User: This site mixes exposed hydrophobic side chains with acidic and basic ones, so a binder has to cover greasy surface while accommodating the charges around it. The target is the S1 motif domain of polyribonucleotide nucleotidyltransferase from Acinetobacter baumannii, and the binder is an antibody Fv, numbered sequentially along each chain.

Target: GKIYDGKVIRIVEFGAFVNIMPGTDGLLHISQISNERIANVTDVLKEGQEVKVQVQDVDNRGRIKLTMK

Starting design: VH: QVQLVQSGAEVKKPGASVKVSCKAFGYTDTFDADHWVRQAPGQGLEWVGWIDEEENHTKYAQKFQGRVTMTRDTSISTAYMELSRLRSDDTAVYYCARLLVSYSLRPEYVWGQGTMVTVSS VL: DIQMTQSPSSVSASVGDRVTIACRASQDVSSALNWYQQRPGKAPQLLIYAADTLQSGVPSRFSGSGSGTDFTLTINSLQPEDFATYYCQQSYRVPWTFGGGTKLEIK

In silico complex, binder last:
């Protein structure tokens, strides 16, 4: 449930990679940005943008999945 | 190090459907998405659509909406594009292109060799 | 959709020349701009991604620059194998859109 102050460091068609602490990045998937359907990540986010995110999951390969919902 | 190998050339009659496959070799632990792009003879490049690995999220260019379906079979590392109700102006080379994003956040773009689809009566 | 305008549509040059190709986006695409080389009968080959980053294995005579809406591909010391068509492409958002191409002919 912890909320992180993150920074969008790269946008791709399926989401945004967000830095949440030094050396730690996670994927904010397009489906996790808003409860409303969005067509493109760039409609709502831009590189360098500060966002508040929560860690949704950390998979068995250590990949961090984030949510804004 | 990832290679994409597409299915062979196809000759179709108007009204038919075609399903092109794109098999990936040289697996990596990356986030990825498949794009499909076509090129009519003597013409430039035109985006058809994409599908991501997670949640089967797809988006198609407006001109193909209703005629194209993109799917993936992750068990055999293969993506598919099926185009229906073919017409002569669908004659083109169809390419798959895979965006791979690793933890280093460097995007890699890998293209298949192309599949010629000819639509003629 | 983001329109990509590429110029010139063709250029003739001699071996050893420096060639510059321009690409303009209809709206800001940040640095999400790729350049491809396509030789006749072949699939497009990525040369440059992220506006200025050379793809592995691409000769250093190729370089890219720009951000936002205006981008340039430069080929220094043109070689005979550089005869091809070059495309810019924005990867900022879907749908991907491509420039109309620049056909480079070697004298």
């Amino acid at each position: 449930g912890k909320i992180y102050d993150g920074k969008v460091i790269r946008i791709v068609e399926f989401g945004a990679f967000v830095n949440i602490m030094p050396g730690t990045d996670g994927l904010l998937h397009i489906s996790q940005i808003s409860n409303e359907r969005i067509a493109n990540v760039t409609d709502v986010l831009k590189e360098g943008q500060e966002v508040k995110v929560q860690v949704q999951d950390v998979d068995n390969r250590g990949r961090i999945k984030l949510t804004m919902k | 190090q990832v290679q994409l190998v597409q299915s062979g050339a196809e000759v179709k009659k108007p009204g038919a459907s075609v399903k092109v496959s794109c098999k990936a070799f040289g697996y990596t632990d990356t986030f990825d998405a498949d794009h499909w792009v076509r090129q009519a003879p003597g013409q430039g490049l035109e985006w058809v659509g994409w599908i991501d690995e997670e949640e089967n999220h797809t988006k198609y260019a407006q001109k193909f909406q209703g005629r194209v379906t993109m799917t993936r079979d992750t068990s055999i590392s293969t993506a598919y594009m099926e185009l229906s109700r073919l017409r002569s102006d669908d004659t083109a080379v169809y390419y798959c292109a895979r965006l791979l994003v690793s933890y280093s956040l460097r995007p890699e773009y890998v293209w298949g060799q192309g599949t010629m689809v000819t639509v003629s009566s | 959709d983001i329109q990509m305008t590429q110029s010139p549509s063709s250029v003739s040059a001699s071996v050893g020349d420096r060639v510059t190709i321009a690409c303009r986006a209809s709206q800001d695409v940040s640095s999400a701009l790729n350049w491809y080389q396509q030789r006749p009968g072949k699939a497009p080959q990525l040369l440059i991604y992220a506006a200025d980053t050379l793809q592995s294995g691409v000769p250093s005579r190729f370089s890219g620059s720009g951000s936002g809406t205006d981008f340039t591909l430069t080929i220094n010391s043109l070689q005979p194998e550089d005869f091809a068509t070059y495309y810019c492409q924005q990867s900022y958002r879907v749908p991907w859109t491509f420039g109309g191409g620049t056909k480079l002919e070697i004298k």

How do they meet?

Expert: All structures and binding outcomes here are computational estimates, and none has been measured. The heavy chain lies over target F14, F17 and L27, reaching charged neighbours such as R10, E13 and K65. The light chain's CDR-L3 meets target N40, T42 and D43. This design is the incumbent until a candidate beats it.

User: Light-chain Y92, in CDR-L3, rests against target T42. Is Y92N likely to strengthen binding?

Expert: No, it is probably neutral, so the incumbent stays. The asparagine only grazes T42, and heavy-chain D52 loses its packing with target F14. The ring seems dispensable in this setting.

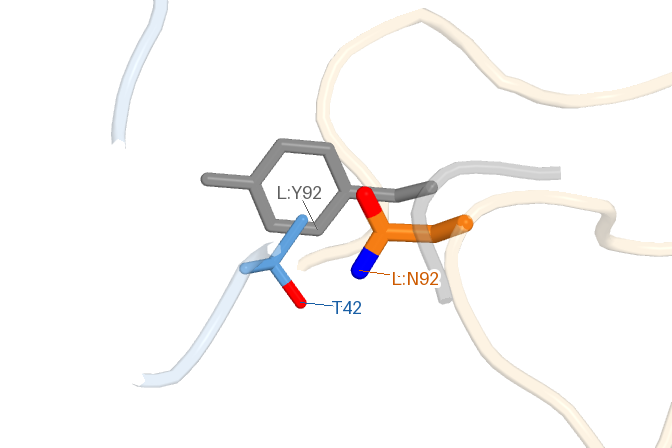
Light-chain Y92N beside target T42, with the old side chain gray, the new one orange and the target blue. Each close-up shows one of several predicted models, with close polar atoms joined by dashes; the text follows the consensus of the predictions, so the two can differ.

User: Heavy-chain D29, in CDR-H1, lies against target R61 and forms a salt bridge with it. Is D29S an upgrade?

Expert: No, it is predicted to be more of a sidegrade and is not kept. Serine gives up R61 and merely brushes target R63, while heavy-chain L105 gains contact with target D25. The bridge may be worth little, as is common where water competes for the charges.

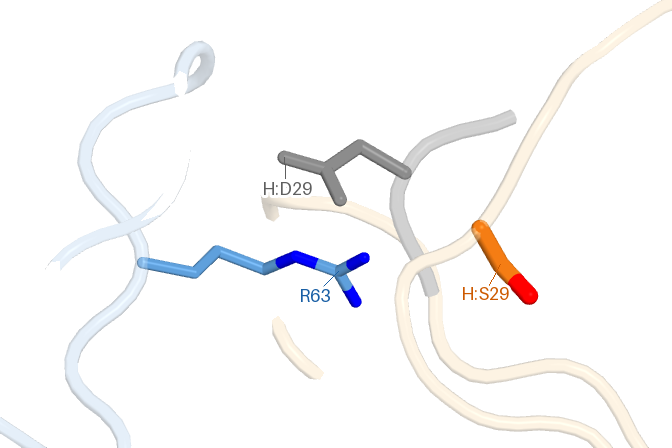
Heavy-chain D29S near target R63, with the old binder laid onto the new pose.

User: Heavy-chain F31 nestles among target F14, F17, L27 and R63, while heavy-chain E108, in CDR-H3, has no stable contact. Do F31Y and E108L together do anything to binding at all?

Expert: Not really: they are computed to be neutral, and neither is kept. Y31 has the same neighbours, suggesting that either ring fits, and L108 stays disengaged. A hydrogen bond to target T42 passes from light-chain R93 to the backbone of light-chain Y92.

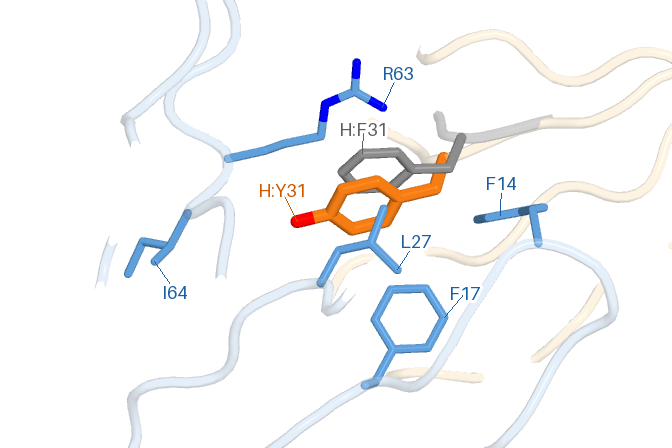
Heavy-chain F31Y among target F14, F17, L27, R63 and I64.

User: Heavy-chain P107, in CDR-H3, hardly reaches target R10. Estimate whether P107I improves, impairs or maintains binding.

Expert: It likely improves binding, and this candidate becomes the incumbent. Isoleucine settles against R10, plausibly because its branched side chain can reach the arginine's hydrocarbon stem. The gain comes although heavy-chain D29 stops packing against target R61 and light-chain R93 loses its hydrogen bond to target T42.

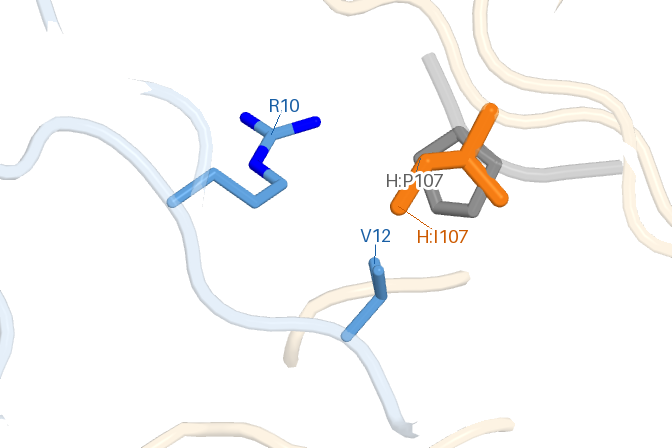
Heavy-chain P107I beside target R10 and V12.

User: Evaluate heavy-chain Y27D and I107W with light-chain R93Y against the incumbent. Y27, in CDR-H1, has no lasting contact, I107 leans on target R10, and R93 touches target N40 and pairs with D43.

Expert: This candidate probably underperforms the incumbent and is dropped. It cannot be placed reliably on the target, so there are no new contacts to interpret. Removing the salt bridge or crowding R10 with tryptophan could hurt, but no single change can be blamed.

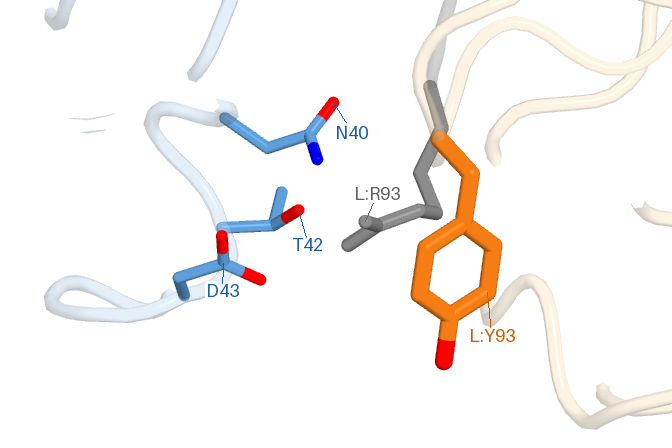
Light-chain R93Y with target N40, T42 and D43.

User: Are heavy-chain F31K and H35Y with light-chain V94S likely to strengthen binding? F31 covers the patch around target F14, H35 touches and hydrogen-bonds to target E13, and the V94 backbone bonds to target N40.

Expert: No, they probably weaken it, and the incumbent stands. The modelled arrangement is too uncertain to read. Putting a charged lysine on a hydrophobic patch is a plausible cost, though the other changes may contribute.

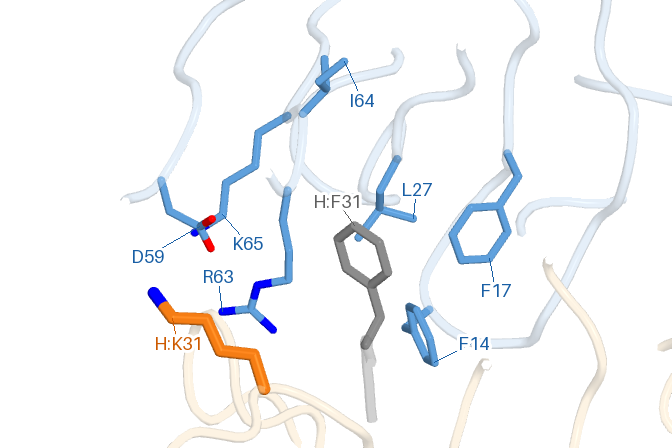
Heavy-chain F31K near target F14, F17, L27 and R63, with the variant laid onto the earlier design's pose.

User: Heavy-chain E54, in CDR-H2, contacts target H29 and K65, forming a salt bridge with the lysine. Is E54H an upgrade?

Expert: No, the prediction is a sidegrade, so it is set aside. Histidine only skims target H29, S31 and Q32. Heavy-chain V101 gains target F14, while heavy-chain E53 and L99 lose target R63 and V12, respectively. The K65 bridge appears inessential.

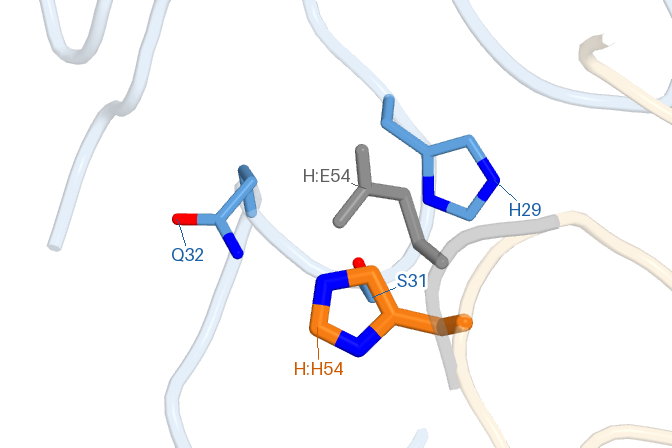
Heavy-chain E54H near target H29, S31 and Q32, with the old binder laid onto the new pose.

User: Heavy-chain E53 pairs with target R63, next to the bridge from E54 to K65. Do heavy-chain E53D and E54I do anything to binding?

Expert: Not really: predicted binding is level, and the incumbent remains. The shorter D53 finds no steady partner, while I54 lies against target F14, L27 and H29. New hydrophobic contact may offset the lost charge pairs.

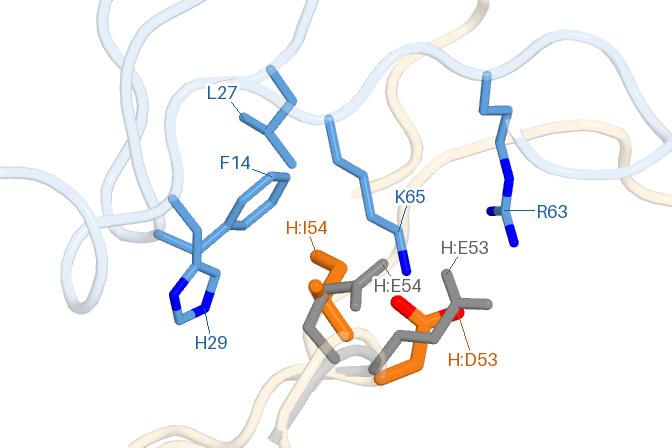
Heavy-chain E54I and E53D with target F14, L27, H29, R63 and K65.

User: Heavy-chain D32 just brushes target F14, and light-chain A32, in CDR-L1, has no consistent contact. Estimate what heavy-chain D32Y with light-chain A32F does to binding.

Expert: The pair likely improves it by a large margin, and both changes enter the incumbent. Light-chain F32 reaches target I11, T42 and E47, whereas heavy-chain Y32 still only brushes F14. Elsewhere in the heavy chain, I107 gains target V12, Y109 hydrogen-bonds to target E13, and Y103 leaves target R63. The phenyl ring plausibly fills space that alanine leaves empty, but neither change is tested alone.

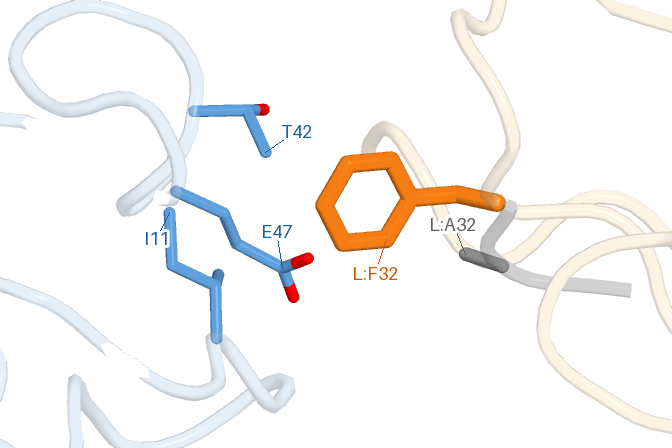
Light-chain A32F beside target I11, T42 and E47.

User: Heavy-chain H35 sits against target E13, which light-chain S91, in CDR-L3, scarcely touches. Evaluate heavy-chain H35Y with light-chain S91H against the incumbent.

Expert: They probably underperform it and are not kept. H91 now meets E13, but Y35 has no firm contact. Heavy-chain L99 and I107 both lose target V12, and I107 also loses R10. Extra bulk around E13 may displace CDR-H3, a cost that heavy-chain Y103 regaining target R63 apparently cannot repay.

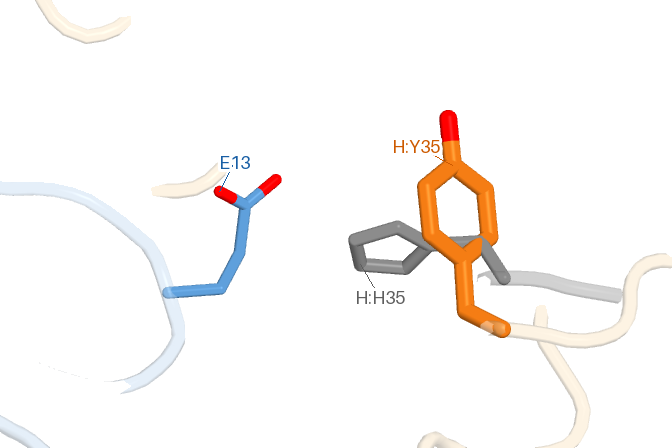
Heavy-chain H35Y near target E13.

User: Are heavy-chain F31Y, E54I and S104G likely to strengthen binding? F31 occupies the hydrophobic patch, E54 pairs with target K65, and S104, in CDR-H3, has no regular partner.

Expert: No, they are probably neutral, leaving the incumbent in place. Y31 keeps the old ring's contacts, and G104 stays disengaged. I54 again meets target F14, L27 and H29, and heavy-chain E55 gains a hydrogen bond to target S31. That looks like an even trade for the salt bridge.

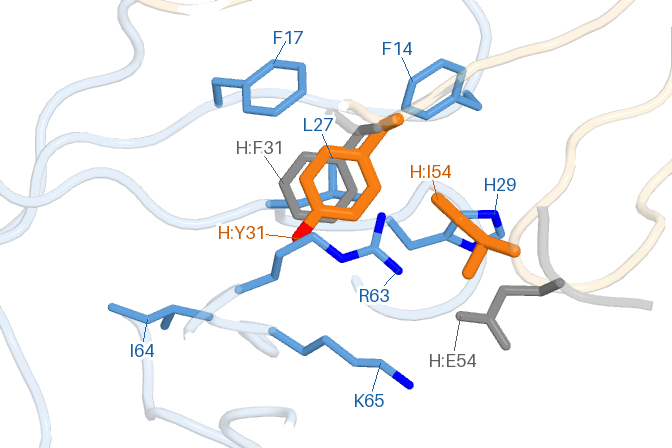
Heavy-chain F31Y and E54I with target F14, F17, L27, H29, R63 and K65.

User: Light-chain Y49, in the framework, grazes target R10, while light-chain Y92 holds target T42 through packing and a backbone hydrogen bond. Is Y49F with Y92S an upgrade?

Expert: No, it is a predicted downgrade and is discarded. S92 keeps the backbone bond but loses the packing, and F49 still grazes R10. Heavy-chain L105 stops packing against R10, while heavy-chain Y103 regains target R63. Since Y92N is neutral in the starting design, losing the ring is not a sufficient explanation; the surrounding changes or the loosening at R10 may matter.

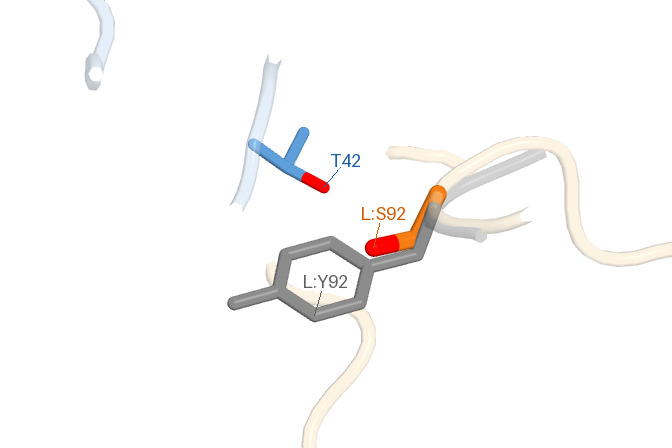
Light-chain Y92S beside target T42.

User: Do heavy-chain E54I and H57Y with light-chain W96F do anything to binding at all? In CDR-H2, E54 pairs with target K65 and H57 touches target H29. W96, in CDR-L3, contacts and hydrogen-bonds to target E13.

Expert: Yes, they are predicted to strengthen it, and all join the incumbent. I54 covers target F14, L27 and H29. Y57 spreads over target H29, I30, S31 and R37, hydrogen-bonding to R37, and heavy-chain E55 bonds to S31. F96 touches E13 without the hydrogen bond, and heavy-chain L99, I107 and Y109 lose their respective links to target F14, V12 and E13.

The earlier candidates containing E54I are neutral, so tyrosine's longer reach is an attractive explanation, though its effect is not isolated.

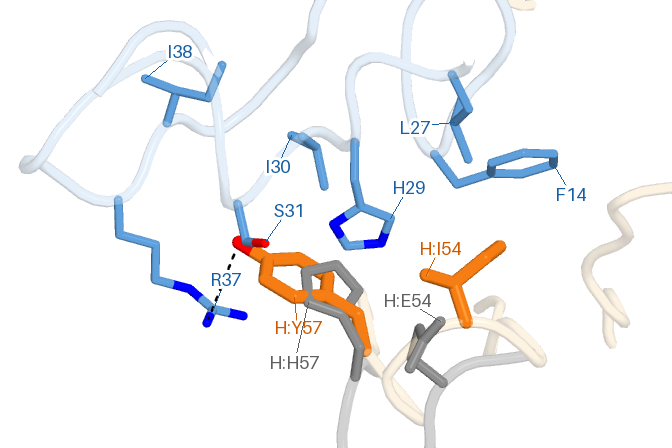
Heavy-chain E54I and H57Y with target F14, L27, H29, I30, S31 and R37.

User: Heavy-chain F31 now touches target K65 as well as F14, F17, L27 and R63. Estimate whether F31Y alone improves, impairs or maintains binding.

Expert: It likely maintains binding, so phenylalanine stays. Tyrosine retains all those neighbours except K65. The ring seems to do the work, with the hydroxyl simply tolerated.

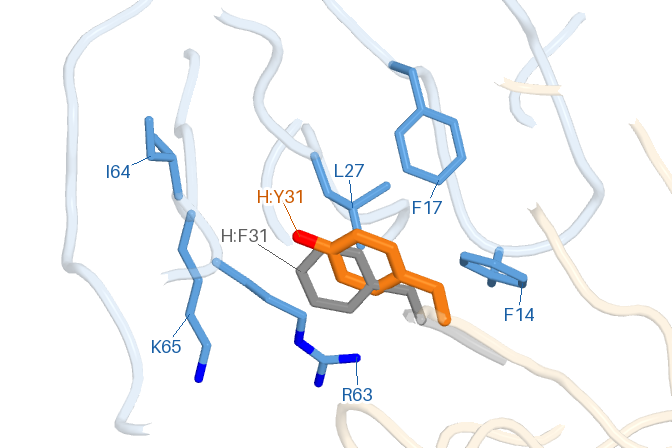
Heavy-chain F31Y among target F14, F17, L27, R63, I64 and K65.

User: Heavy-chain L99, in CDR-H3, rests on target V12. Evaluate how L99V compares with the incumbent.

Expert: It probably matches the incumbent and is not adopted. The shorter valine leaves V12 and only skims target E13 and F14, which suggests that this leucine contact contributes little here.

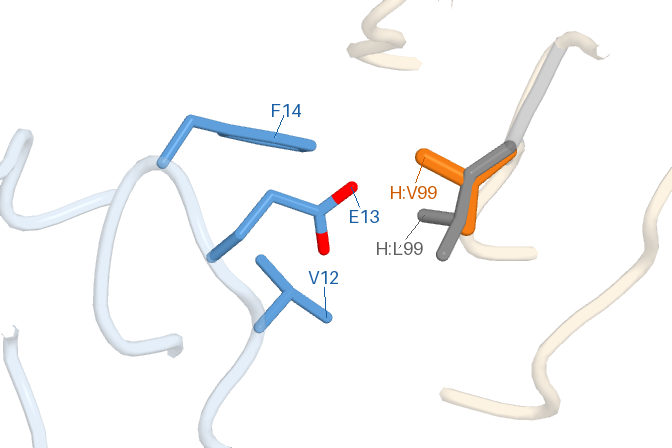
Heavy-chain L99V near target V12, E13 and F14.

User: Light-chain Y49 lightly touches target R10, and the backbone of light-chain V94 bonds to target N40. Are Y49R and V94T likely to strengthen binding?

Expert: No, they are probably neutral, and neither is kept. T94 preserves the bond, as expected when a similarly shaped residue uses its backbone. R49 puts a positive charge close to R10 with no evident net penalty, perhaps because water screens it.

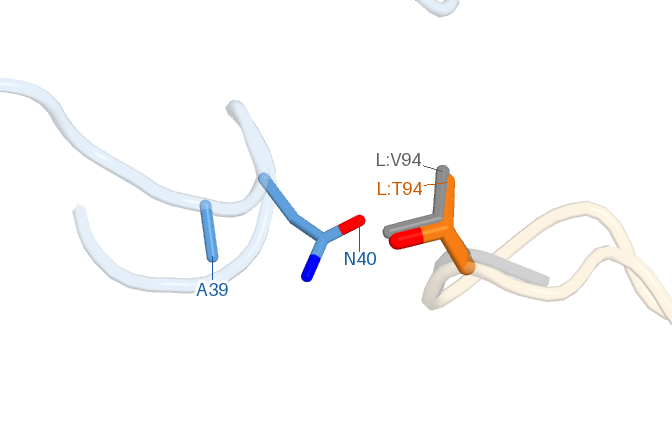
Light-chain V94T beside target A39 and N40.

User: Which design comes out best, and what does this target want from a binder?

Expert: The best carries heavy-chain D32Y, E54I, H57Y and P107I with light-chain A32F and W96F. It is predicted to bind far better than the start, and its interface is modelled with confidence.

Final design: VH: QVQLVQSGAEVKKPGASVKVSCKAFGYTDTFYADHWVRQAPGQGLEWVGWIDEIENYTKYAQKFQGRVTMTRDTSISTAYMELSRLRSDDTAVYYCARLLVSYSLRIEYVWGQGTMVTVSS VL: DIQMTQSPSSVSASVGDRVTIACRASQDVSSFLNWYQQRPGKAPQLLIYAADTLQSGVPSRFSGSGSGTDFTLTINSLQPEDFATYYCQQSYRVPFTFGGGTKLEIK

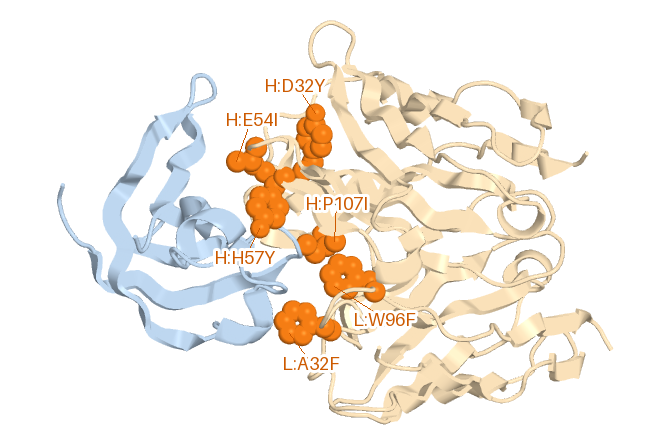
The whole final complex, with the target pale blue, the binder pale orange and side chains that differ from the start as orange spheres.

The predictions favor a hydrophobic centre over target F14, F17 and L27. Heavy-chain position 31 suits an aromatic ring, either phenylalanine or tyrosine, supported by heavy-chain W50, I54, V101 and L105.

Around that centre, they favor aromatic side chains that extend the footprint: light-chain F32 toward target I11, T42 and E47, and heavy-chain Y57 toward target I30 and R37. Both arrive with other changes, so their individual credit is inferred. Isoleucine at heavy-chain 107 is the only change predicted to help on its own, although its contact with target R10 does not persist in the final model.

They also favor keeping heavy-chain H35 against target E13, and CDR-L3 along target N40, T42 and D43, where light-chain Y92 and V94 supply backbone hydrogen bonds and R93 a salt bridge. The salt bridges from heavy-chain positions 29, 53 and 54 look replaceable.

The predictions caution against lysine in the hydrophobic centre, extra bulk around target E13, tryptophan at heavy-chain 107 alongside loss of light-chain R93, and trimming light-chain Y49 and Y92 together. Each warning comes from combined changes, so it applies most firmly to the combination tested.